# Minibinder swaps against the KH domain of ribonuclease Y

The target is the KH domain of ribonuclease Y from Helicobacter acinonychis.

Target sequence: FTNRIALPCSEYIGRVIGKDGKNIEAFKKISGVDIEFSEGDKELCLSSFNIFRREVASETLKILIEDGRIQPNRIEEVYHRV

Starting minibinder: SASLELAFWKAVLEGDKAQMDAIIDALPESFDKKKYRYGLIAFRAEAREVKKAGRKPTPEDIEKGLSFFPDNPEQKKILLEIAAQIANQ

Backbone model:
Amino acid sequence: FTNRIALPCSEYIGRVIGKDGKNIEAFKKISGVDIEFSEGDKELCLSSFNIFRREVASETLKILIEDGRIQPNRIEEVYHRV
Amino acid sequence: SASLELAFWKAVLEGDKAQMDAIIDALPESFDKKKYRYGLIAFRAEAREVKKAGRKPTPEDIEKGLSFFPDNPEQKKILLEIAAQIANQ
Repeated sequence: FTNRIALPCSEYIGRVIGKDGKNIEAFKKISGVDIEFSEGDKELCLSSFNIFRREVASETLKILIEDGRIQPNRIEEVYHRV
Repeated sequence: SASLELAFWKAVLEGDKAQMDAIIDALPESFDKKKYRYGLIAFRAEAREVKKAGRKPTPEDIEKGLSFFPDNPEQKKILLEIAAQIANQ
């Protein structure tokens, strides 16, 4: 029930979470999945019993990481495009 | 305080998963524990980047790390105090 996504480097941990957790909370609310981080800070896991939600969320997050703009309004834009 | 913030930095950098879990579990129920867990993860990632670069943390490094927690100065103070208590056990 999990999708694993590799991070380019551990600096992306902070970008995904955002100040005051704003980015990760927005991502969870918009996508409906949970996020867990690996002990080594090299990847994260998206979890849901709904495979469609996991796949859409996974693609959304990959685009956001590649784009470098991880913020609530951008998360919503990318999510709805996917 | 600056000394308490540096102690927190060291505790998070050097602590294992069990210690981090203990810090979160000890927070009052009024805290959004999921948000504080994310804050710890981001803080530790910041601390690991500074250590990997081979330099000592600056006040700016610590402030950046603390920005990942909810913007509540009183709760941040409680977090740092709890972390110091657990690290001294």

Every structure and binding outcome here is predicted by computer, not measured.

## Helix 3 and the loop after helix 4

Q: Is histidine in place of Arg48, on binder helix 3, predicted to improve binding, or is it a liability?

A: A predicted liability, so the starting design remains the parent. Arg48 forms a salt bridge with target Asp41 and a hydrogen bond to the backbone of target Glu39. The mutant has no reliable placement, perhaps because histidine is shorter and mostly uncharged.

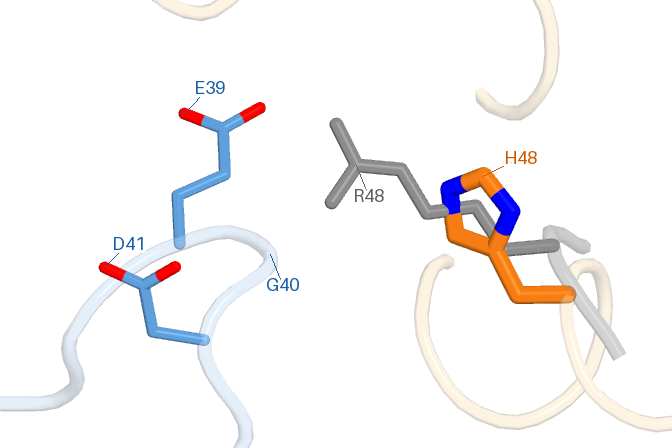
Histidine in place of Arg48 near target Glu39 and Asp41, with the old side chain gray, the new one orange and target residues blue. Throughout, dashed lines are the polar contacts of just the one model drawn; the text counts only contacts that most of the models share.

Q: With asparagine in place of Pro70, in the binder's loop, is predicted binding worse than the parent's?

A: Yes, it is worse. Pro70 only grazes target Asp20, and the mutant's position is uncertain. Proline may matter because it stiffens the loop.

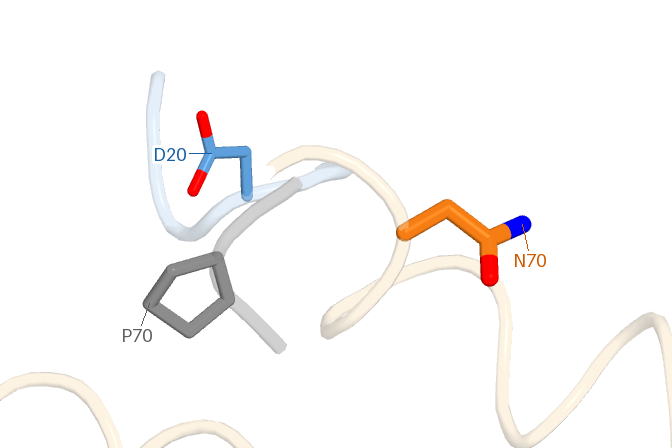
Asparagine in place of Pro70, overlaid on the parent's pose, near target Asp20.

Q: If helix 3 carried methionine in place of Tyr38, would predicted binding get stronger?

A: No, it would weaken. Tyr38 lies against target Ile17, Ile24, Lys28 and Phe37, and hydrogen-bonds to Lys28 and the Ile35 backbone. Methionine lacks both ring and hydroxyl, which may be why the mutant cannot be placed with confidence.

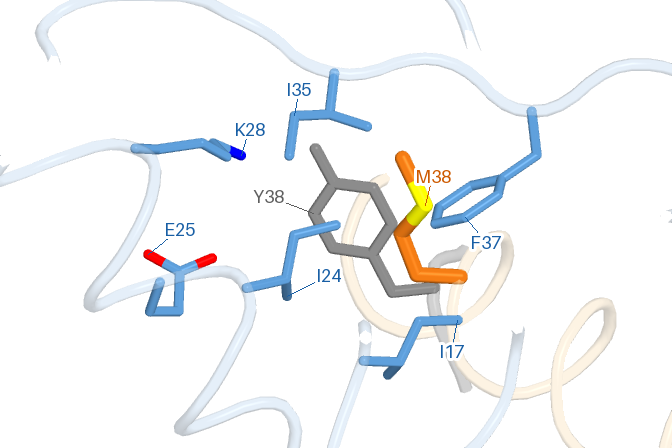
Methionine in place of Tyr38 among target Ile17, Ile24, Lys28 and Phe37.

Q: What is the expected effect of leucine in place of Phe69, in the loop?

A: Essentially none, so the parent stays. Phenylalanine brushes target Asp20, and leucine brushes Lys19 and Asp20. Contacts shift around binder Lys34, Lys35 and Tyr38, with no apparent net benefit.

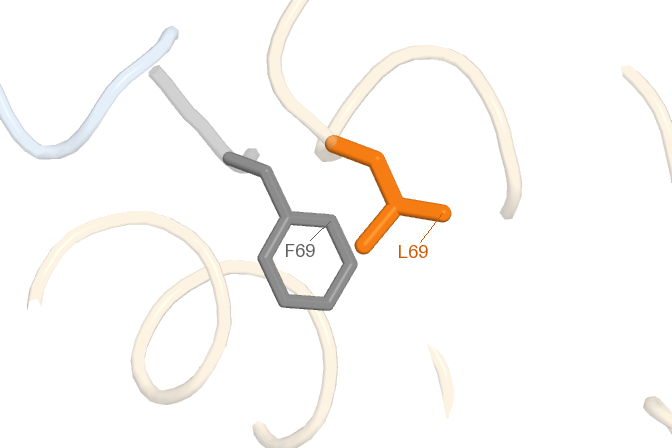
Leucine in place of Phe69, with no target residue close enough to draw.

Q: Is the mutant with isoleucine in place of Ala42, on helix 3, worth making for tighter binding?

A: Probably not; predicted binding looks unchanged. Isoleucine keeps alanine's contact with target Ile17 and reaches Gly14 too. Binder Lys34 gains a salt bridge to target Glu25, but binder Tyr38 loses its hydrogen bond to the target's Ile35 backbone.

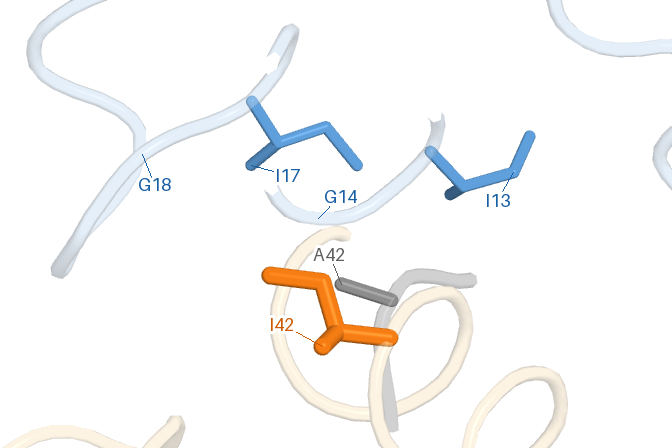
Isoleucine in place of Ala42 beside target Gly14 and Ile17.

Q: Does glutamine in place of Lys35, on helix 3, do anything to predicted binding?

A: Yes, it strengthens it, and this mutant becomes the parent. Lysine rests against target Glu25, whereas glutamine only skims Gly21, Ile24, Glu25 and Lys28. Those light contacts hardly explain the gain, though removing a positive charge near target Lys28 may help. Binder Asp71 now presses against target Asp20.

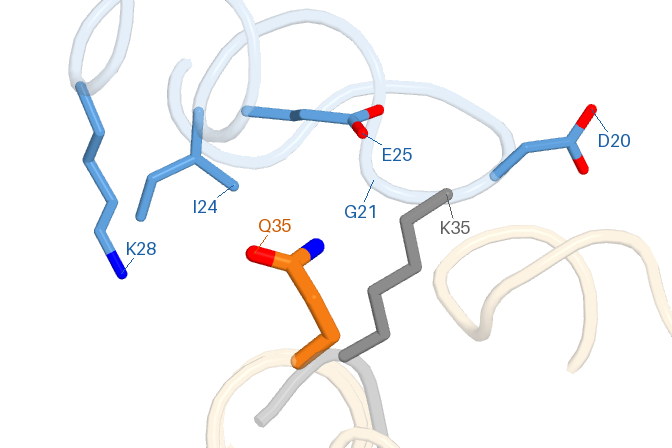
Glutamine in place of Lys35 near target Gly21, Ile24, Glu25 and Lys28.

## Around the target's Gly18 to Gly21 loop

Q: Is tyrosine in place of Phe68, on binder helix 4, a predicted improvement or a liability?

A: A predicted liability. Phenylalanine covers target Gly14 and Gly18, whose lack of side chains lets a ring approach the backbone. Tyrosine keeps these contacts and also touches Ile17, so lost packing is not the explanation. Its hydroxyl may be costly to bury.

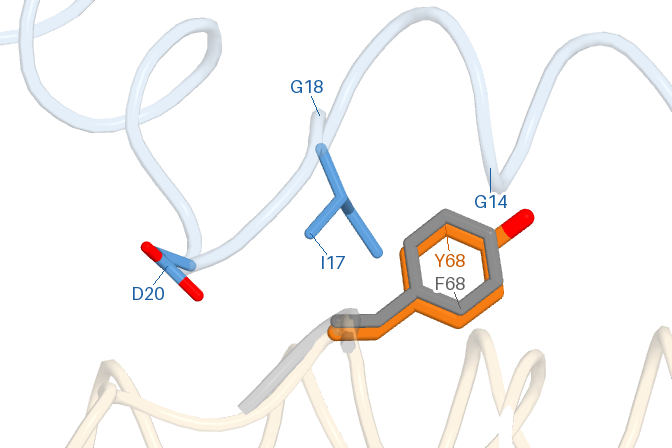
Tyrosine in place of Phe68 against target Gly14, Ile17 and Gly18.

Q: Is the binder predicted to be worse than the parent with glutamine in place of Phe69?

A: Yes, far worse. Phe69 merely brushes target Asp20 and Gly21, yet the mutant has no dependable pose. Since leucine is tolerated, a hydrophobic side chain here probably supports the binder's own structure.

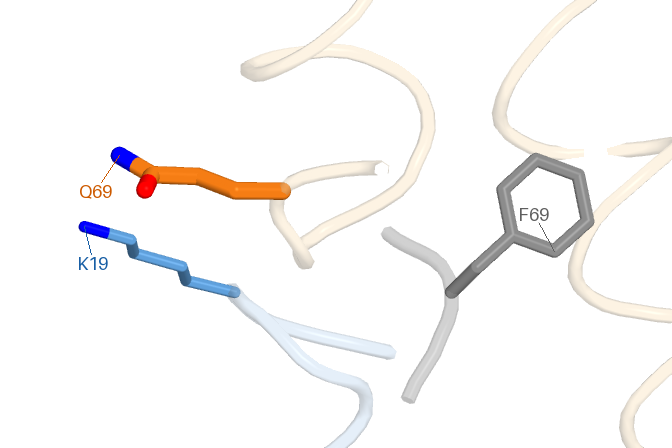
Glutamine in place of Phe69, overlaid on the parent's pose, near target Lys19.

Q: If the loop carried asparagine in place of Asp71, would predicted binding get stronger?

A: Yes, and this mutant becomes the parent, keeping Gln35. Asp71 holds a negative charge against the negative Asp20 of the target. Asparagine preserves the contact with a similar shape and no charge, which probably relieves repulsion.

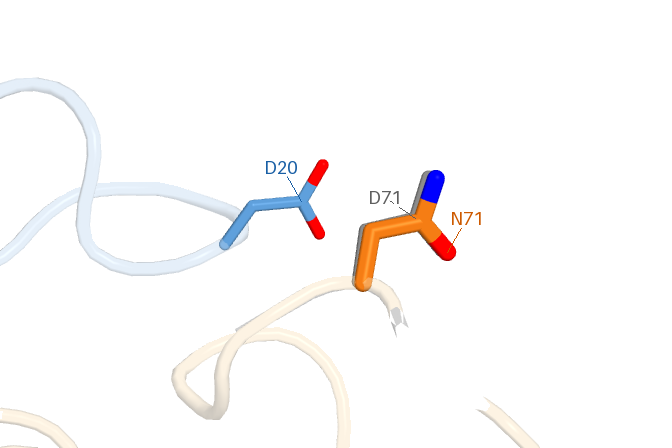
Asparagine in place of Asp71 beside target Asp20.

Q: What is the expected effect of valine in place of Pro70?

A: It is expected to diminish binding greatly. Proline's touch on target Asp20 is slight, but the mutant's placement is unreliable. With both a polar and a hydrophobic replacement faring worse, proline's backbone constraint seems to be what counts.

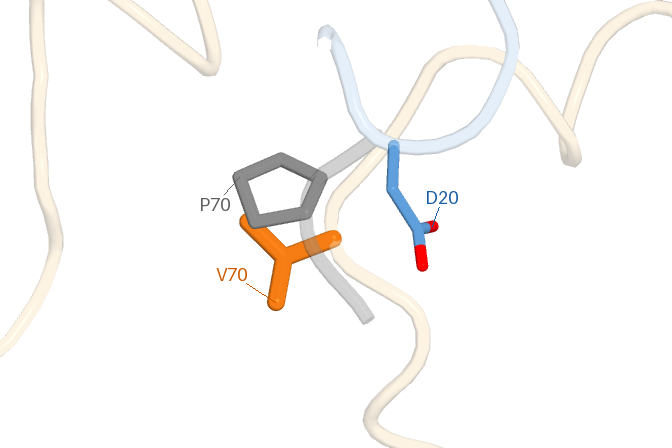
Valine in place of Pro70 near target Asp20.

Q: Is leucine in place of Phe68 worth synthesizing for tighter binding?

A: No, it is predicted to bind far worse. In this parent, Phe68 lies across target Gly14, Ile17 and Gly18. The mutant finds no convincing position, perhaps because branched leucine cannot cover that surface as a flat ring does.

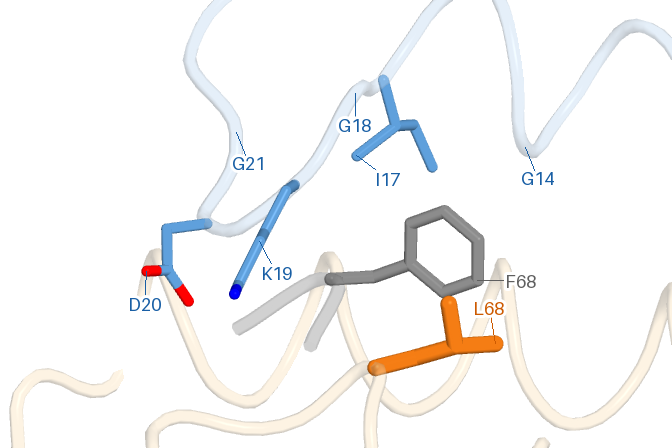
Leucine in place of Phe68 near target Gly14, Ile17 and Gly18.

## Helices 3, 4 and 5

Q: Does valine in place of Ala42 change predicted binding at all?

A: Yes, it weakens it sharply. Alanine touches target Ile17, while the mutant cannot be located with any certainty. Bulk alone is a poor explanation, because the larger isoleucine is neutral, albeit in an earlier parent. The contacts leave this difference unexplained.

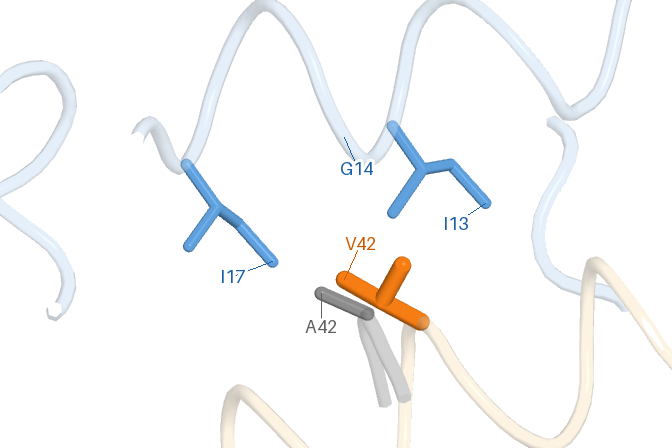
Valine in place of Ala42 near target Ile13, Gly14 and Ile17.

Q: Does lysine in place of Gln75, on binder helix 5, help or hurt predicted binding?

A: It helps, and this mutant becomes the parent, keeping Gln35 and Asn71. Neither side chain touches the target consistently. Elsewhere, binder Arg44 gains a salt bridge to target Glu39, and binder Arg48 hydrogen-bonds to that residue's backbone. Any benefit is presumably indirect, perhaps through overall charge.

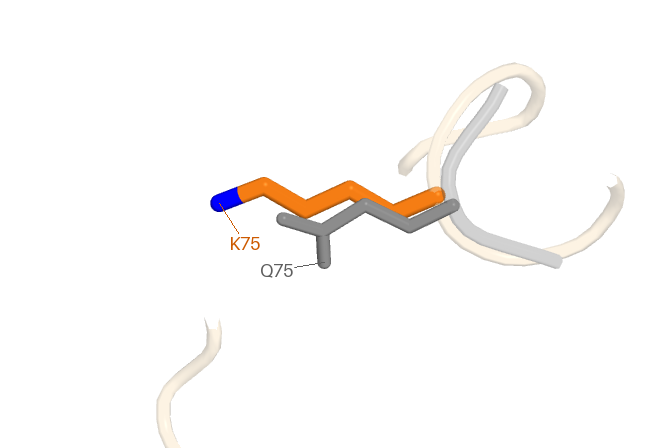
Lysine in place of Gln75, with no target residue close enough to draw.

Q: With aspartate in place of Ser67, on helix 4, is predicted binding worse than the parent's?

A: Yes, much worse. The backbone of Ser67 hydrogen-bonds to the backbone of target Asp20. The mutant has no trustworthy pose, plausibly because it brings like charges together, as Asp71 does in earlier parents.

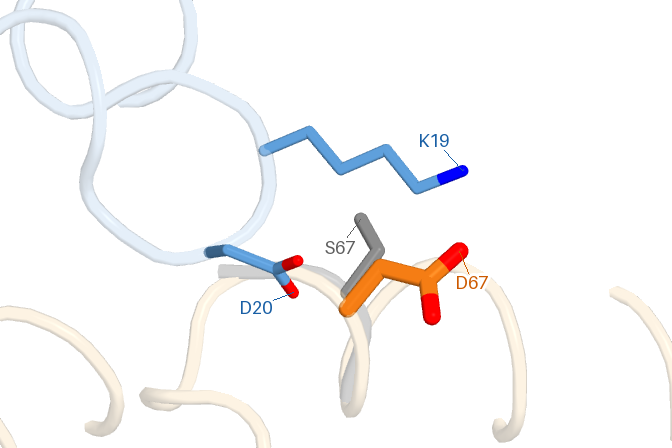
Aspartate in place of Ser67 beside target Lys19 and Asp20.

Q: If helix 3 carried aspartate in place of Glu49, would predicted binding get stronger?

A: No, it would stay about the same, and the parent stands. The shorter acid still hydrogen-bonds to target Ser10. Binder Lys34 gains a hydrogen bond to the target's Ile35 backbone, while links from binder Tyr38 to target Asp34, and from binder Arg44 and Arg48 to target Glu39, disappear.

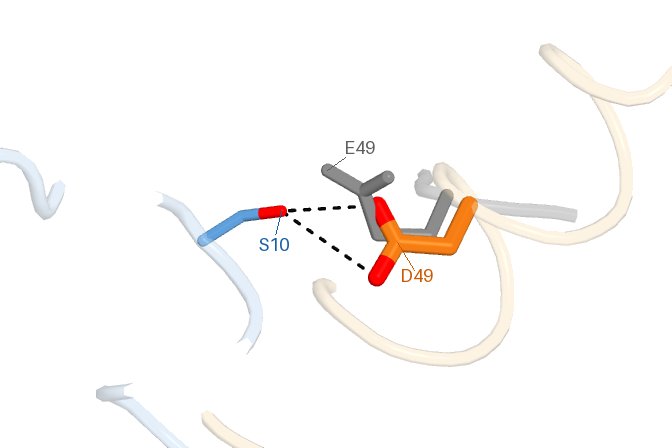
Aspartate in place of Glu49 beside target Ser10.

Q: What is the expected effect of methionine in place of Phe68?

A: A large loss of predicted binding. The ring over target Gly14, Ile17 and Gly18 gives way to a flexible chain, and the pose becomes uncertain. Together with tyrosine and leucine, this suggests a preference for a flat, wholly nonpolar ring.

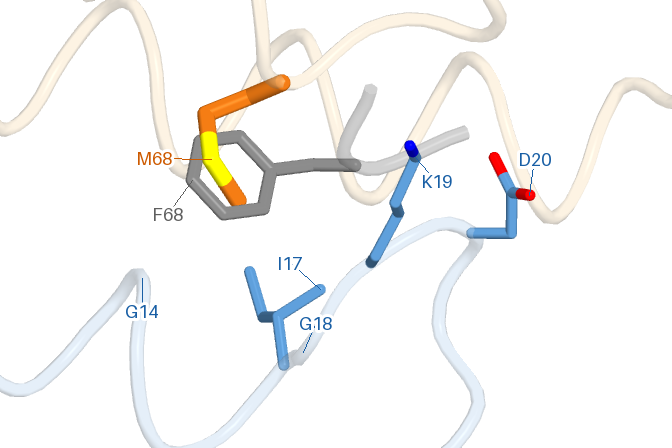
Methionine in place of Phe68 near target Gly14, Ile17 and Gly18.

Q: Is glycine in place of Ala45, on helix 3, worth making for tighter binding?

A: No, it is predicted to bind far worse. Alanine's methyl sits against target Ile13, whereas glycine only grazes Ser10. The same links to target Asp34 and Glu39 vanish as in the neutral Asp49 mutant, so lost packing or a more flexible helix is the likelier cause.

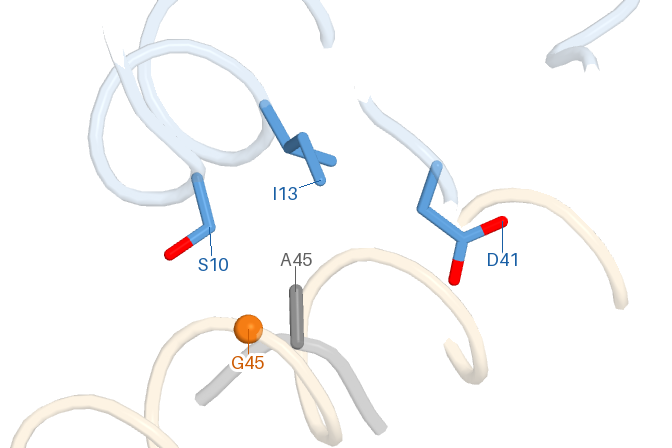
Glycine in place of Ala45 near target Ser10, Ile13 and Asp41.

## What the target wants

The best design carries Gln35, Asn71 and Lys75. It is predicted to bind far better than the start, and its interface is modelled with confidence.

Final sequence: SASLELAFWKAVLEGDKAQMDAIIDALPESFDKKQYRYGLIAFRAEAREVKKAGRKPTPEDIEKGLSFFPNNPEKKKILLEIAAQIANQ

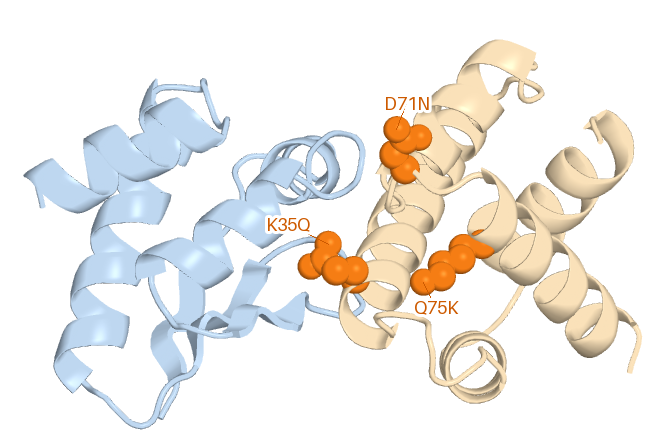
The final complex, with the target pale blue, the binder pale orange and side chains that differ from the start as orange spheres.

The predictions favor a hydrophobic center on binder helices 3 and 4. Tyr38 supplies a ring and hydrogen bonds to the surface around target Ile24, Lys28 and Phe37, while Phe68 lays a nonpolar ring over target Gly14, Ile17 and Gly18. Alanine suits positions 42 and 45, against target Ile17 and Ile13.

At the edges, they favor a long, positive side chain at binder position 48, facing target Asp41, and accept either acid at 49, facing target Ser10. Neutral glutamine does better than lysine at 35, and lysine better than glutamine at 75, for less certain reasons. Beside target Asp20, they favor uncharged Ser67 and Asn71, apparently supported by a hydrophobic residue at 69 and proline at 70.

They disfavor negative charge next to target Asp20, loss of the ring at binder position 38 or 68, a hydroxyl on the ring at 68, valine at 42, glycine at 45, and polar or more flexible replacements at 69 and 70, even though these loop residues scarcely meet the target.